# Nanobody design against a Ner winged helix-turn-helix domain

The target is a Ner winged helix-turn-helix DNA-binding domain-containing protein from Sphingomonadales.

Target sequence: MHPEDIKAAVRKAGSTLSALARQNGLSRQQMSLTLHARVSAKAEKIIADFLGLHPKKIWPSRYDKTGNRLSLTAARSDAA

Starting nanobody, numbered sequentially along the chain: QVQLAESGGGLVQPGGSLRLSCSASGGDSIIINEGWYRQAPGKQRELVASIHTVLPHITNYADSVKGRFTISRDNVEKRVYLEMNNLKPEDTAVYYCNARAFTINYWGQGTQVTVSS

Predicted starting complex, target first:
């Protein structure tokens, strides 16, 4: 999904990304970055659980067809 | 607390059609997902179809009903529908309306659908 569509869906469902971040101990920045890049599986799950979806429905490119989170690519290979 | 009321079940011949309807009322919870489950005697309750209330293009169907059943939602009337076409004897079950508000699931009492000659 497009980042703006995700924000709109969360608002229509009665919350905001800032509220979800606060309620779950995440920074607003980490929650926002998750819309644009696969930086936090925890943030993906928080958003998906709130919307009542599997994360693969929101970010199809980040999950396989069975719903397991894919490994990061070499281009996004971080020190972790 | 959300209350769900189902209608539209009945007896139909194979190849026939039925339309199930479910209305949601009461409660202060925002409904995120709505759908239909079914349970035949001696079997586990299974998902038939679901629709997202905020993202209505997001639907799920059981493989056994794809191409025959269609879920839809009227956002103004807050009703969810299941159009069931080309019904088969194996579709015989009690059909339950489901509504989900974040972590809470609400269930209707069920409506019997019987497909028999």
């Amino acid at each position: 999904m497009h980042p703006e569509d995700i924000k709109a869906a969360v608002r229509k469902a009665g919350s905001t990304l800032s509220a979800l971040a606060r309620q779950n101990g995440l920074s607003r920045q980490q929650m926002s970055l998750t819309l644009h890049a696969r930086v936090s599986a925890k943030a993906e799950k928080i958003i998906a659980d709130f919307l009542g979806l599997h994360p693969k429905k929101i970010w199809p490119s980040r999950y396989d067809k069975t719903g397991n989170r894919l490994s990061l690519t070499a281009a996004r290979s971080d020190a972790a | 607390q959300v209350q769900l009321a189902e209608s539209g079940g009945g007896l139909v011949q194979p190849g026939g059609s039925l339309r199930l309807s479910c209305s949601a009322s009461g409660g202060d919870s925002i409904i995120i997902n709505e759908g239909w489950y079914r349970q035949a005697p001696g079997k586990q309750r299974e998902l038939v179809a679901s629709i997202h209330t905020v993202l209505p293009h997001i639907t799920n169907y059981a493989d056994s009903v794809k191409g025959r059943f269609t879920i839809s939602r009227d956002n103004v009337e807050k009703r969810v529908y299941l159009e069931m076409n080309n019904l088969k004897p194996e579709d015989t079950a009690v059909y339950y309306c489901n509504a989900r508000a974040f972590t809470i699931n609400y269930w209707g009492q069920g409506t019997q659908v019987t497909v028999s000659s």

All structures and binding outcomes here are computational predictions, and none comes from an assay.

## The CDR loops and the target's Ala9–Ala13 patch

Q: Up, down or flat: how does I30L + V54T + L55F + R100F affect predicted binding?

A: Down, with no reliable pose. In the starting binder, Val54 rests on the target's Ala9, Lys12 and Ala13, with Ile30 and Leu55 on either side. Threonine's hydroxyl may suit this largely nonpolar patch poorly, but no substitution is tested alone.

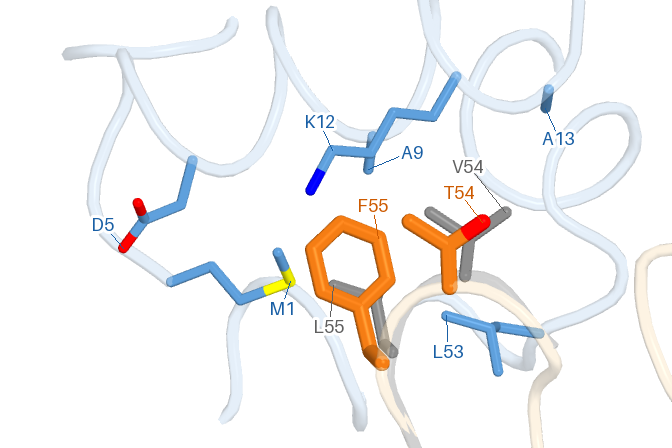
L55F and V54T overlaid on the earlier pose near target Met1, Ala9, Lys12 and Ala13, with old side chains gray, new ones orange and target residues blue. In every panel, a dashed line is a polar contact in that particular model; a bond that most other predictions lack is treated as absent in the text.

Q: Does N33T + V54I + L55F + R100K disrupt modelled association?

A: No, it is promoted, and this becomes the parent sequence. The binder's Ile54 covers the same patch with an extra carbon, while Phe55 keeps the target's Met1 and Ala9 and adds Leu53. More buried nonpolar surface is a plausible reason, since binder Thr33 only grazes target Gly52 and Lys100 has no stable contact.

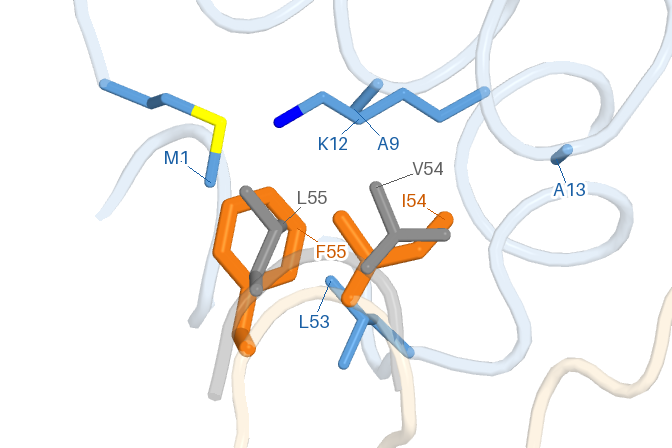
V54I and L55F beside target Met1, Ala9, Lys12, Ala13 and Leu53.

Q: What happens to predicted binding with I30Y + H52N + I54W + F55I?

A: It gets much weaker, and the pose becomes uncertain. All the replaced residues touch the target, including His52, which hydrogen-bonds to the backbone of target Leu51. Tryptophan may also be too large for the site.

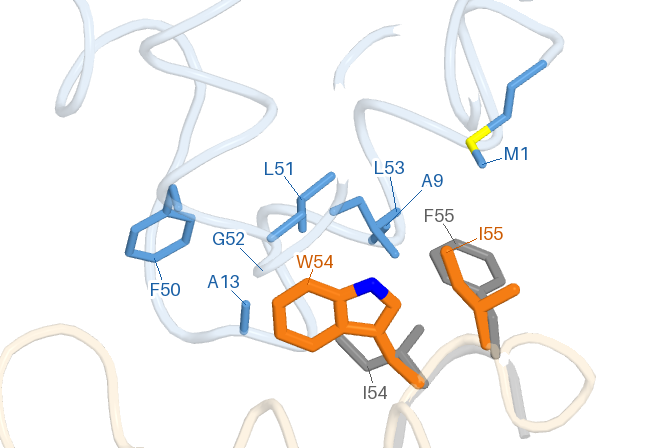
I54W and F55I overlaid on the earlier pose near target Met1, Ala9, Ala13 and Leu53.

Q: Does F55V + I58Y + F102Y improve computed affinity?

A: No, it drops. The short Val55 keeps the target's Met1 but loses Ala9 and Leu53, and binder Tyr102 keeps target Phe50 but loses Asp49. These losses seem to outweigh Tyr58's new contact with target Lys57.

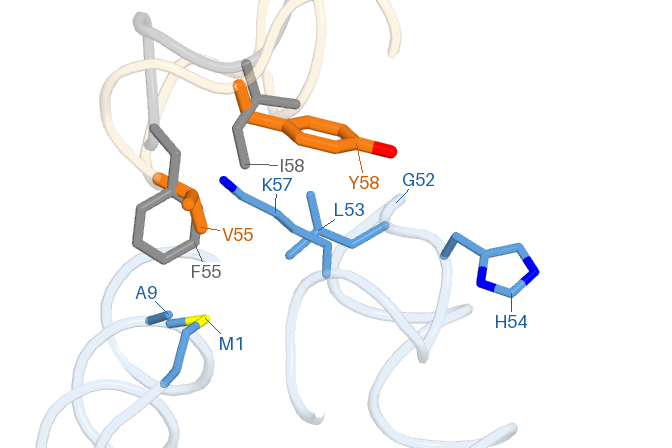
F55V and I58Y beside target Met1, Ala9, Leu53 and Lys57.

Q: Is H52L + I54V + F55Y predicted to bind more tightly or more loosely than the parent sequence?

A: Far more loosely, with no dependable pose. Valine already served at binder position 54, so suspicion falls on the others: leucine cannot make histidine's hydrogen bond, and tyrosine brings a hydroxyl to nonpolar surroundings.

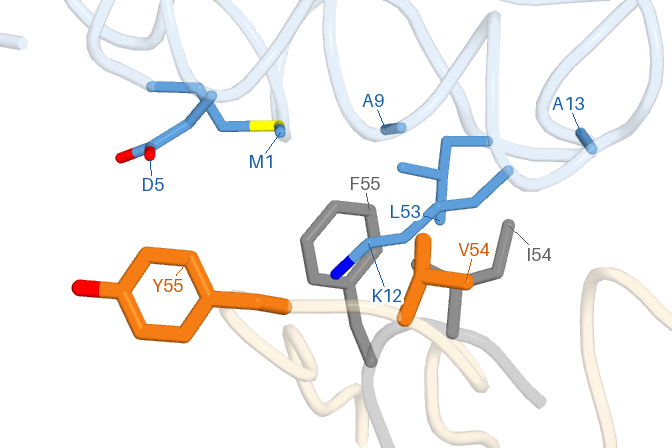
I54V and F55Y beside target Met1, Ala9, Lys12, Ala13 and Leu53.

Q: Up, down or flat for H52D + I54Y + I58E?

A: Sharply down in the prediction, which settles on no pose. The binder's His52 and Ile58 both lie against the target's Leu53, and burying acidic groups there would probably be costly.

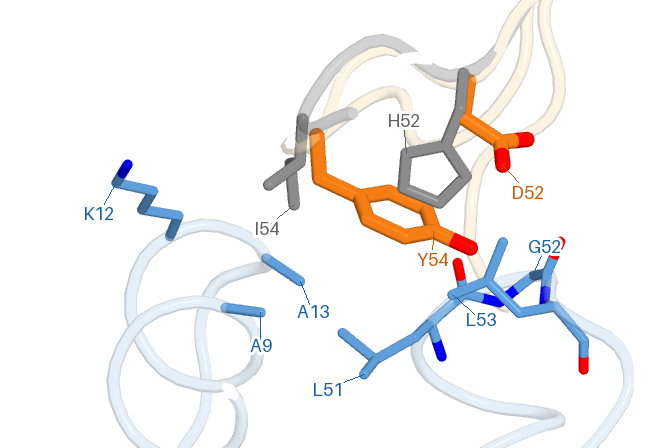
I54Y and H52D overlaid on the earlier pose near target Ala9, Ala13, Leu51 and Leu53.

## CDR2, CDR3 and the target's Phe50–Leu53 stretch

Q: Does F55L + F102R + T103K disrupt predicted association?

A: No, it is promoted, and all three are carried forward. The binder's Arg102 gives up target Asp49, still lies against Phe50 and gains a hydrogen bond to the Ala13 backbone. Arginine's long stalk and polar tip can do both jobs, which may explain the gain: Leu55 loses target Leu53, and Lys103 makes no lasting contact.

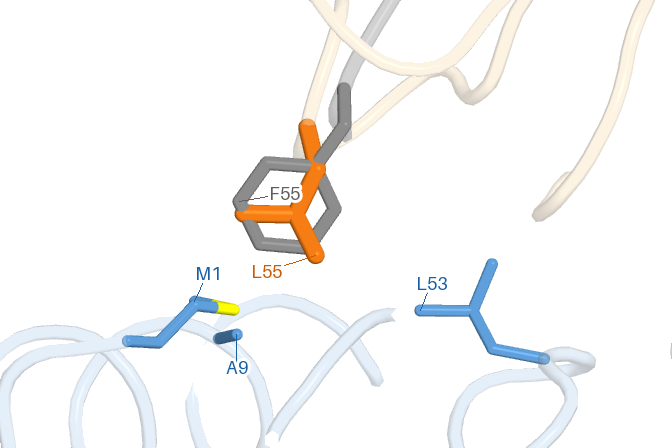
F55L beside target Met1, Ala9 and Leu53.

Q: What does I32Y + H52Y + I54R do to modelled binding?

A: It weakens it greatly, leaving no trustworthy pose. The binder's Ile32 had touched target Ala13 and Leu51, where a tyrosine may not fit. Arg54 would also bring positive charge near target Lys12, and the histidine is gone.

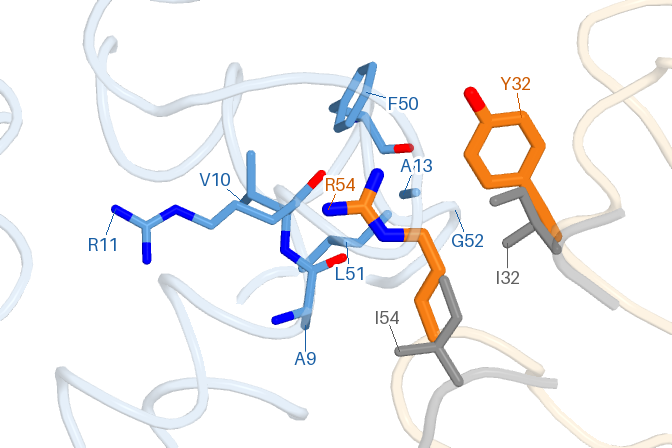
I54R and I32Y overlaid on the earlier pose near target Ala9, Ala13, Phe50 and Leu51.

Q: Does H52I + R102P improve predicted affinity?

A: No, it falls steeply and the pose is unresolved. Neither new side chain can donate a hydrogen bond, so the links to the target's Leu51 and Ala13 backbone are presumably lost. Proline may also distort CDR3.

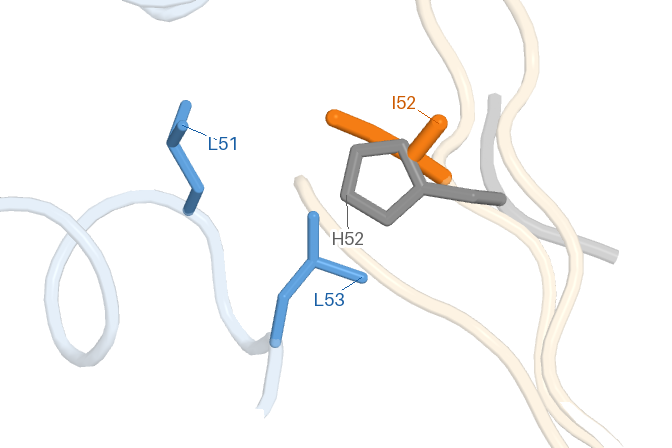
H52I beside target Leu51 and Leu53.

Q: Is I54M + L55Y expected to bind more tightly or more loosely?

A: Much more loosely, without a credible pose. The binder keeps His52 and Arg102, so their hydrogen-bonding groups appear insufficient alone. Flexible methionine or polar-tipped tyrosine may spoil the fit around target Ala9.

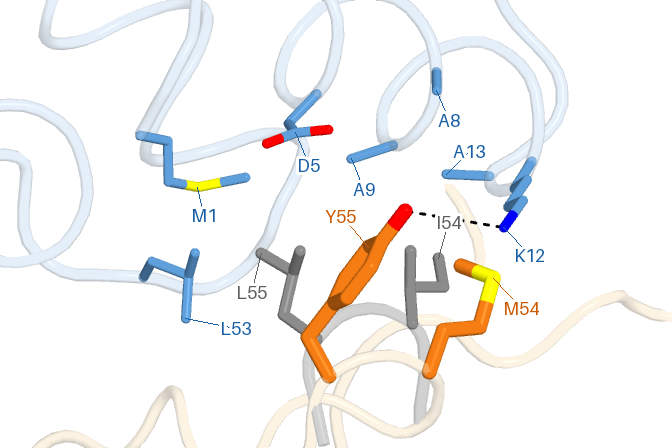
L55Y and I54M beside target Met1, Asp5, Ala9, Lys12 and Ala13.

Q: Up, down or flat for I30L + H52Y + R102F?

A: Far down in the model, with placement uncertain. Phenylalanine served at binder position 102 earlier, but here the loss of arginine's hydrogen bond coincides with replacing His52 and reshaping the contact with target Ala13.

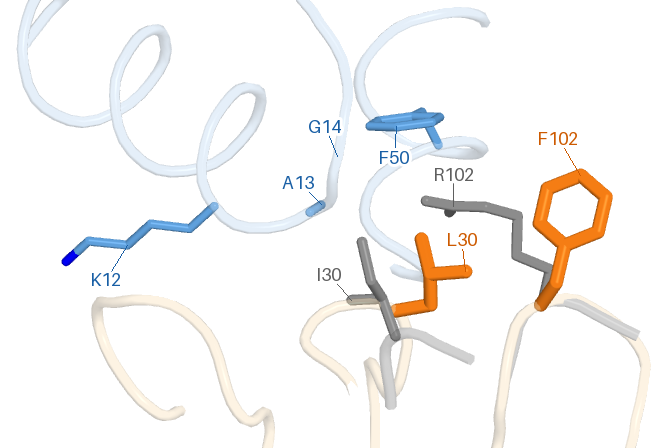
R102F and I30L overlaid on the earlier pose near target Lys12, Ala13, Gly14 and Phe50.

## CDR1 and CDR2 around the target's Ala13 and Leu51

Q: Does S29D + I32L disrupt computed association?

A: No, it is promoted, giving a new parent sequence. The binder's Leu32 keeps target Leu51 but loses Ala13, and Asp29 has no steady partner. The contacts do not explain this gain.

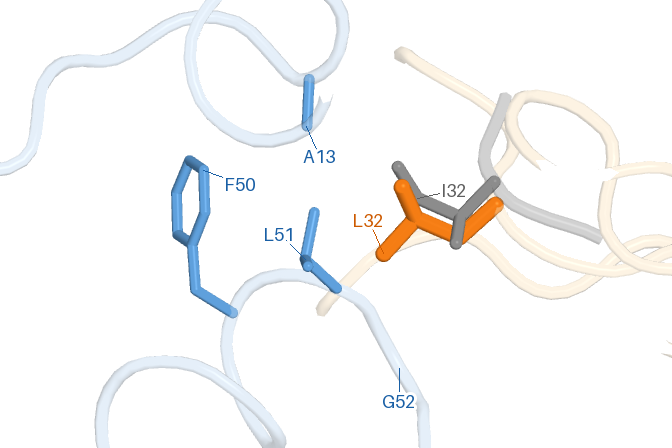
I32L beside target Ala13, Phe50, Leu51 and Gly52.

Q: What happens to predicted binding with H52N + I54V + I58V?

A: It gets much weaker. The binder's Asn52 preserves the hydrogen bond to target Leu51, and Val58 still meets Leu53 and Lys57, but Val54 loses Ala13. With every new side chain smaller, looser packing is a likely cause.

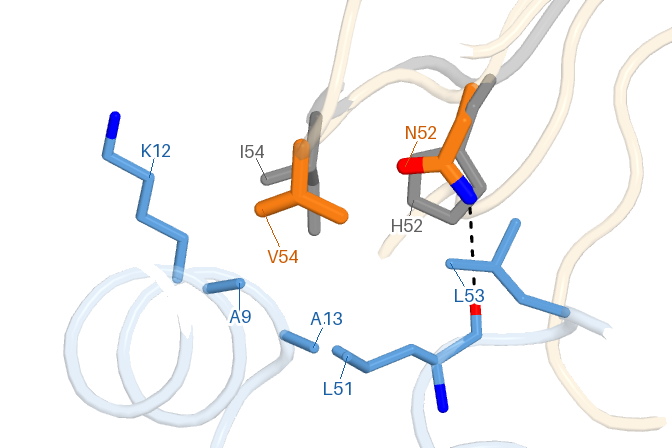
I54V and H52N beside target Ala9, Lys12, Ala13, Leu51 and Leu53.

Q: Does D28S + I54F + H57T improve modelled affinity?

A: Yes, and the parent sequence takes all three. The binder's Phe54 spans target Ala9, Lys12 and Ala13, Thr57 brushes Met1, and Ser28 has no stable contact. Elsewhere, binder His52 gains packing against target Leu51, Leu55 against Asp5, and Ile58 against Met1. A flat ring over small alanines may seat CDR2 more closely, though its effect is not isolated.

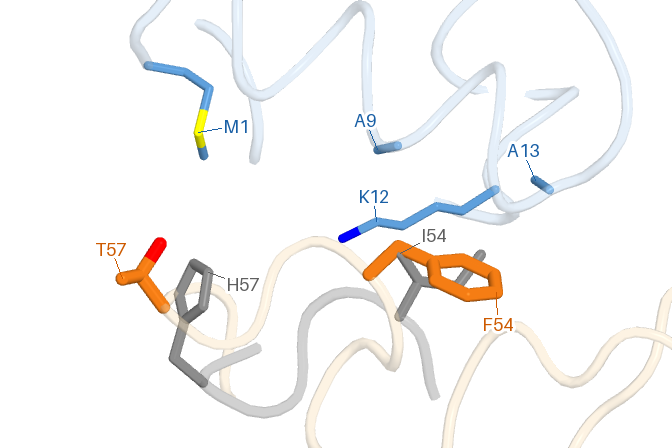
I54F and H57T beside target Met1, Ala9, Lys12 and Ala13.

Q: Is I30Y + F54I + R102Y predicted to bind more tightly or more loosely?

A: Far more loosely. In the parent sequence, Arg102 now hydrogen-bonds to the backbone of both target Ala13 and Phe50, whereas Tyr102 only lies against Asp49 and Phe50. Binder Tyr30 adds target Lys12, but His52 loses its packing on Leu51, and Leu55 leaves Asp5 and Ala9. Both kinds of loss probably matter.

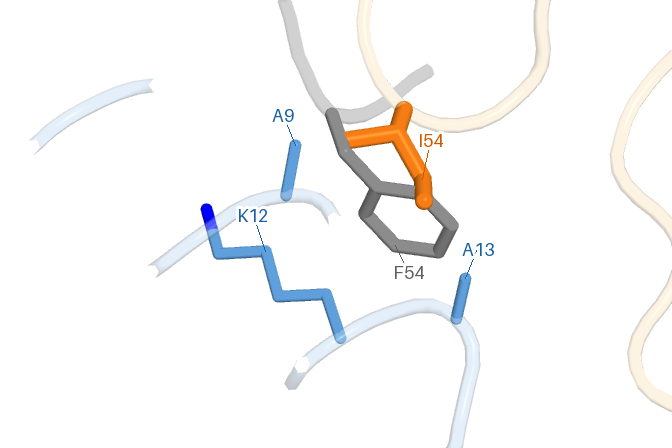
F54I beside target Ala9, Lys12 and Ala13.

Q: Up, down or flat for I30L + F54L + R102N?

A: Well down, by prediction. The binder's new leucines touch the same target residues as their predecessors, but Asn102, apparently too short, makes no lasting contact. His52 again loses its packing against target Leu51.

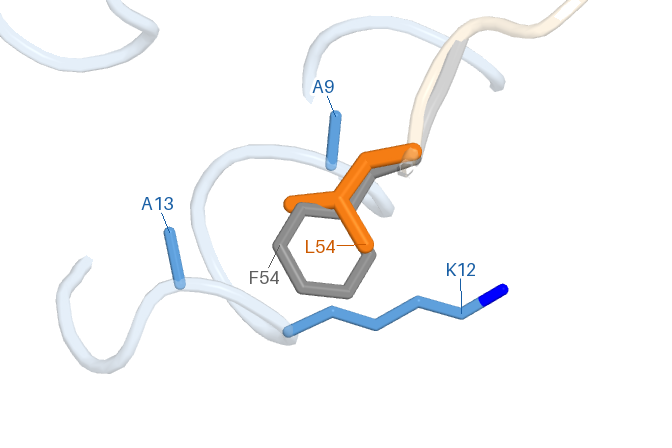
F54L beside target Ala9, Lys12 and Ala13.

## The loops from the target's Met1 to Phe50

Q: Does F54I + T57D + I104T disrupt predicted association?

A: Yes. The binder's Ile54 covers the usual patch, but Asp57 no longer brushes target Met1, and Thr104 has no steady contact. The extra packing that His52, Leu55 and Ile58 gained in the D28S + I54F + H57T step disappears, suggesting that it depends on Phe54, Thr57 or both.

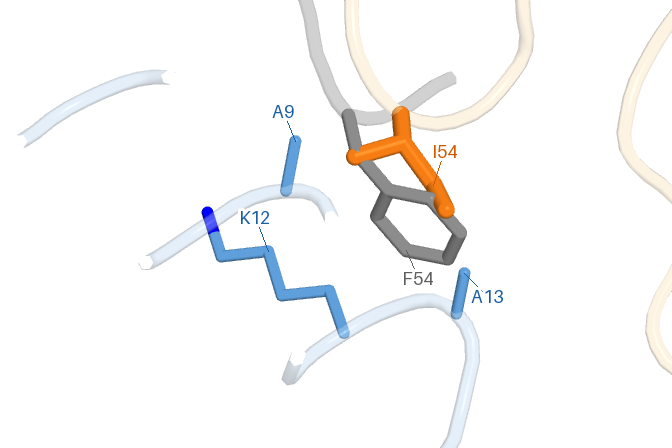
F54I beside target Ala9, Lys12 and Ala13.

Q: What does L32I + T33I + R102F do to computed binding?

A: It weakens it greatly, and no firm pose emerges. Binder Ile32 and Phe102 both served earlier, but restoring them undoes parts of two favorable steps and removes arginine's hydrogen bonds. The untried Ile33 may also crowd target Gly52.

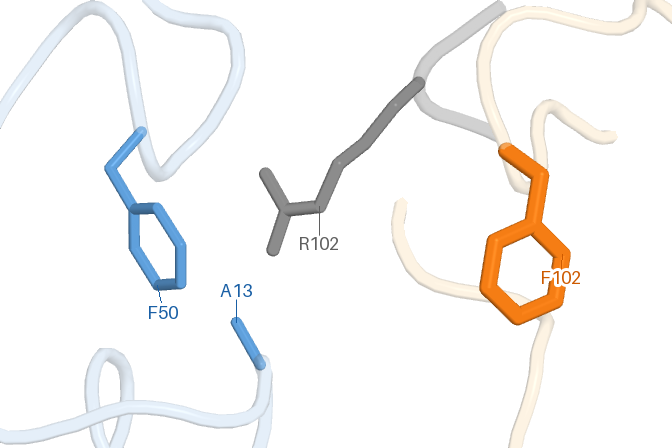
R102F overlaid on the earlier pose near target Ala13 and Phe50.

Q: Does L32A + F54M + L55R + T59I improve predicted affinity?

A: No, it drops sharply, with no reliable pose. The binder's Ala32 is probably too short to reach target Leu51, Met54 gives up the ring, and Arg55 puts charge where leucine met target Met1, Asp5 and Ala9. Thr59 had only grazed target Lys57.

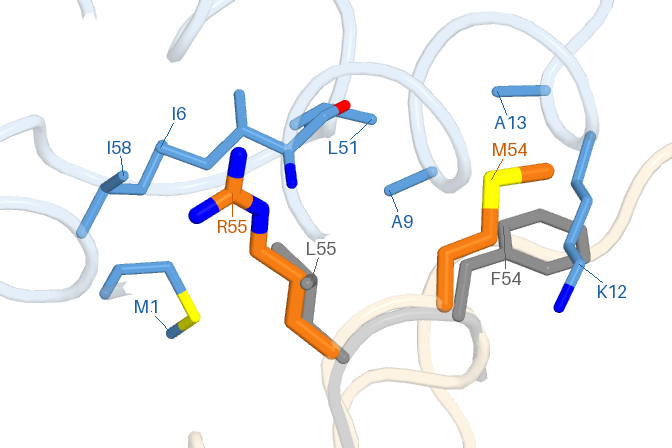
L55R and F54M overlaid on the earlier pose near target Met1, Ile6, Ala9, Lys12 and Ala13.

## The whole interface

The best design comes from the D28S + I54F + H57T step. It is predicted to bind far better than the start, with a confidently modelled interface.

Final sequence: QVQLAESGGGLVQPGGSLRLSCSASGGSDIILTEGWYRQAPGKQRELVASIHTFLPTITNYADSVKGRFTISRDNVEKRVYLEMNNLKPEDTAVYYCNAKARKINYWGQGTQVTVSS

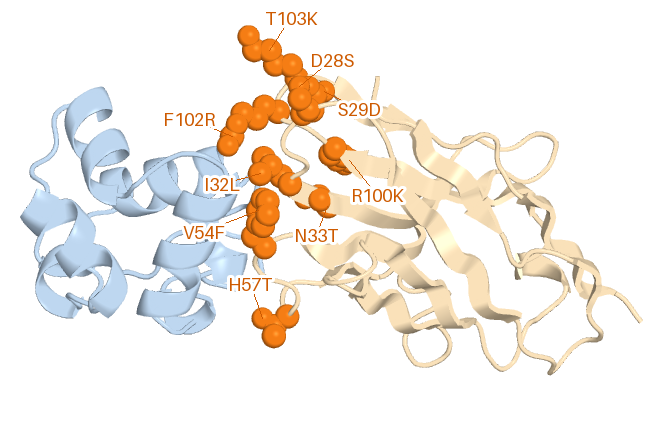
The final complex, with the target pale blue, the binder pale orange and side chains that differ from the start as orange spheres.

The predictions favor nonpolar packing anchored by hydrogen bonds to the target's backbone, though no step tests a substitution alone. In the binder's CDR2, that means Phe54 over target Ala9, Lys12 and Ala13, Leu55 against Met1, Asp5 and Ala9, and Ile58 against Met1, Leu53 and Lys57. Binder His52 both packs and hydrogen-bonds at target Leu51, and every variant replacing it fares much worse.

Around this core, the binder's aliphatic Ile30 and Leu32 cover target Ala13 and Leu51, and framework Asn60 hydrogen-bonds to target Lys57. Binder position 102 does best with a long donor, arginine, reaching the backbone of target Ala13 and Phe50.

The predictions disfavor variants that shrink the core side chains, put charges or hydroxyls at binder positions 54, 55 or 58, or place tryptophan or methionine at 54.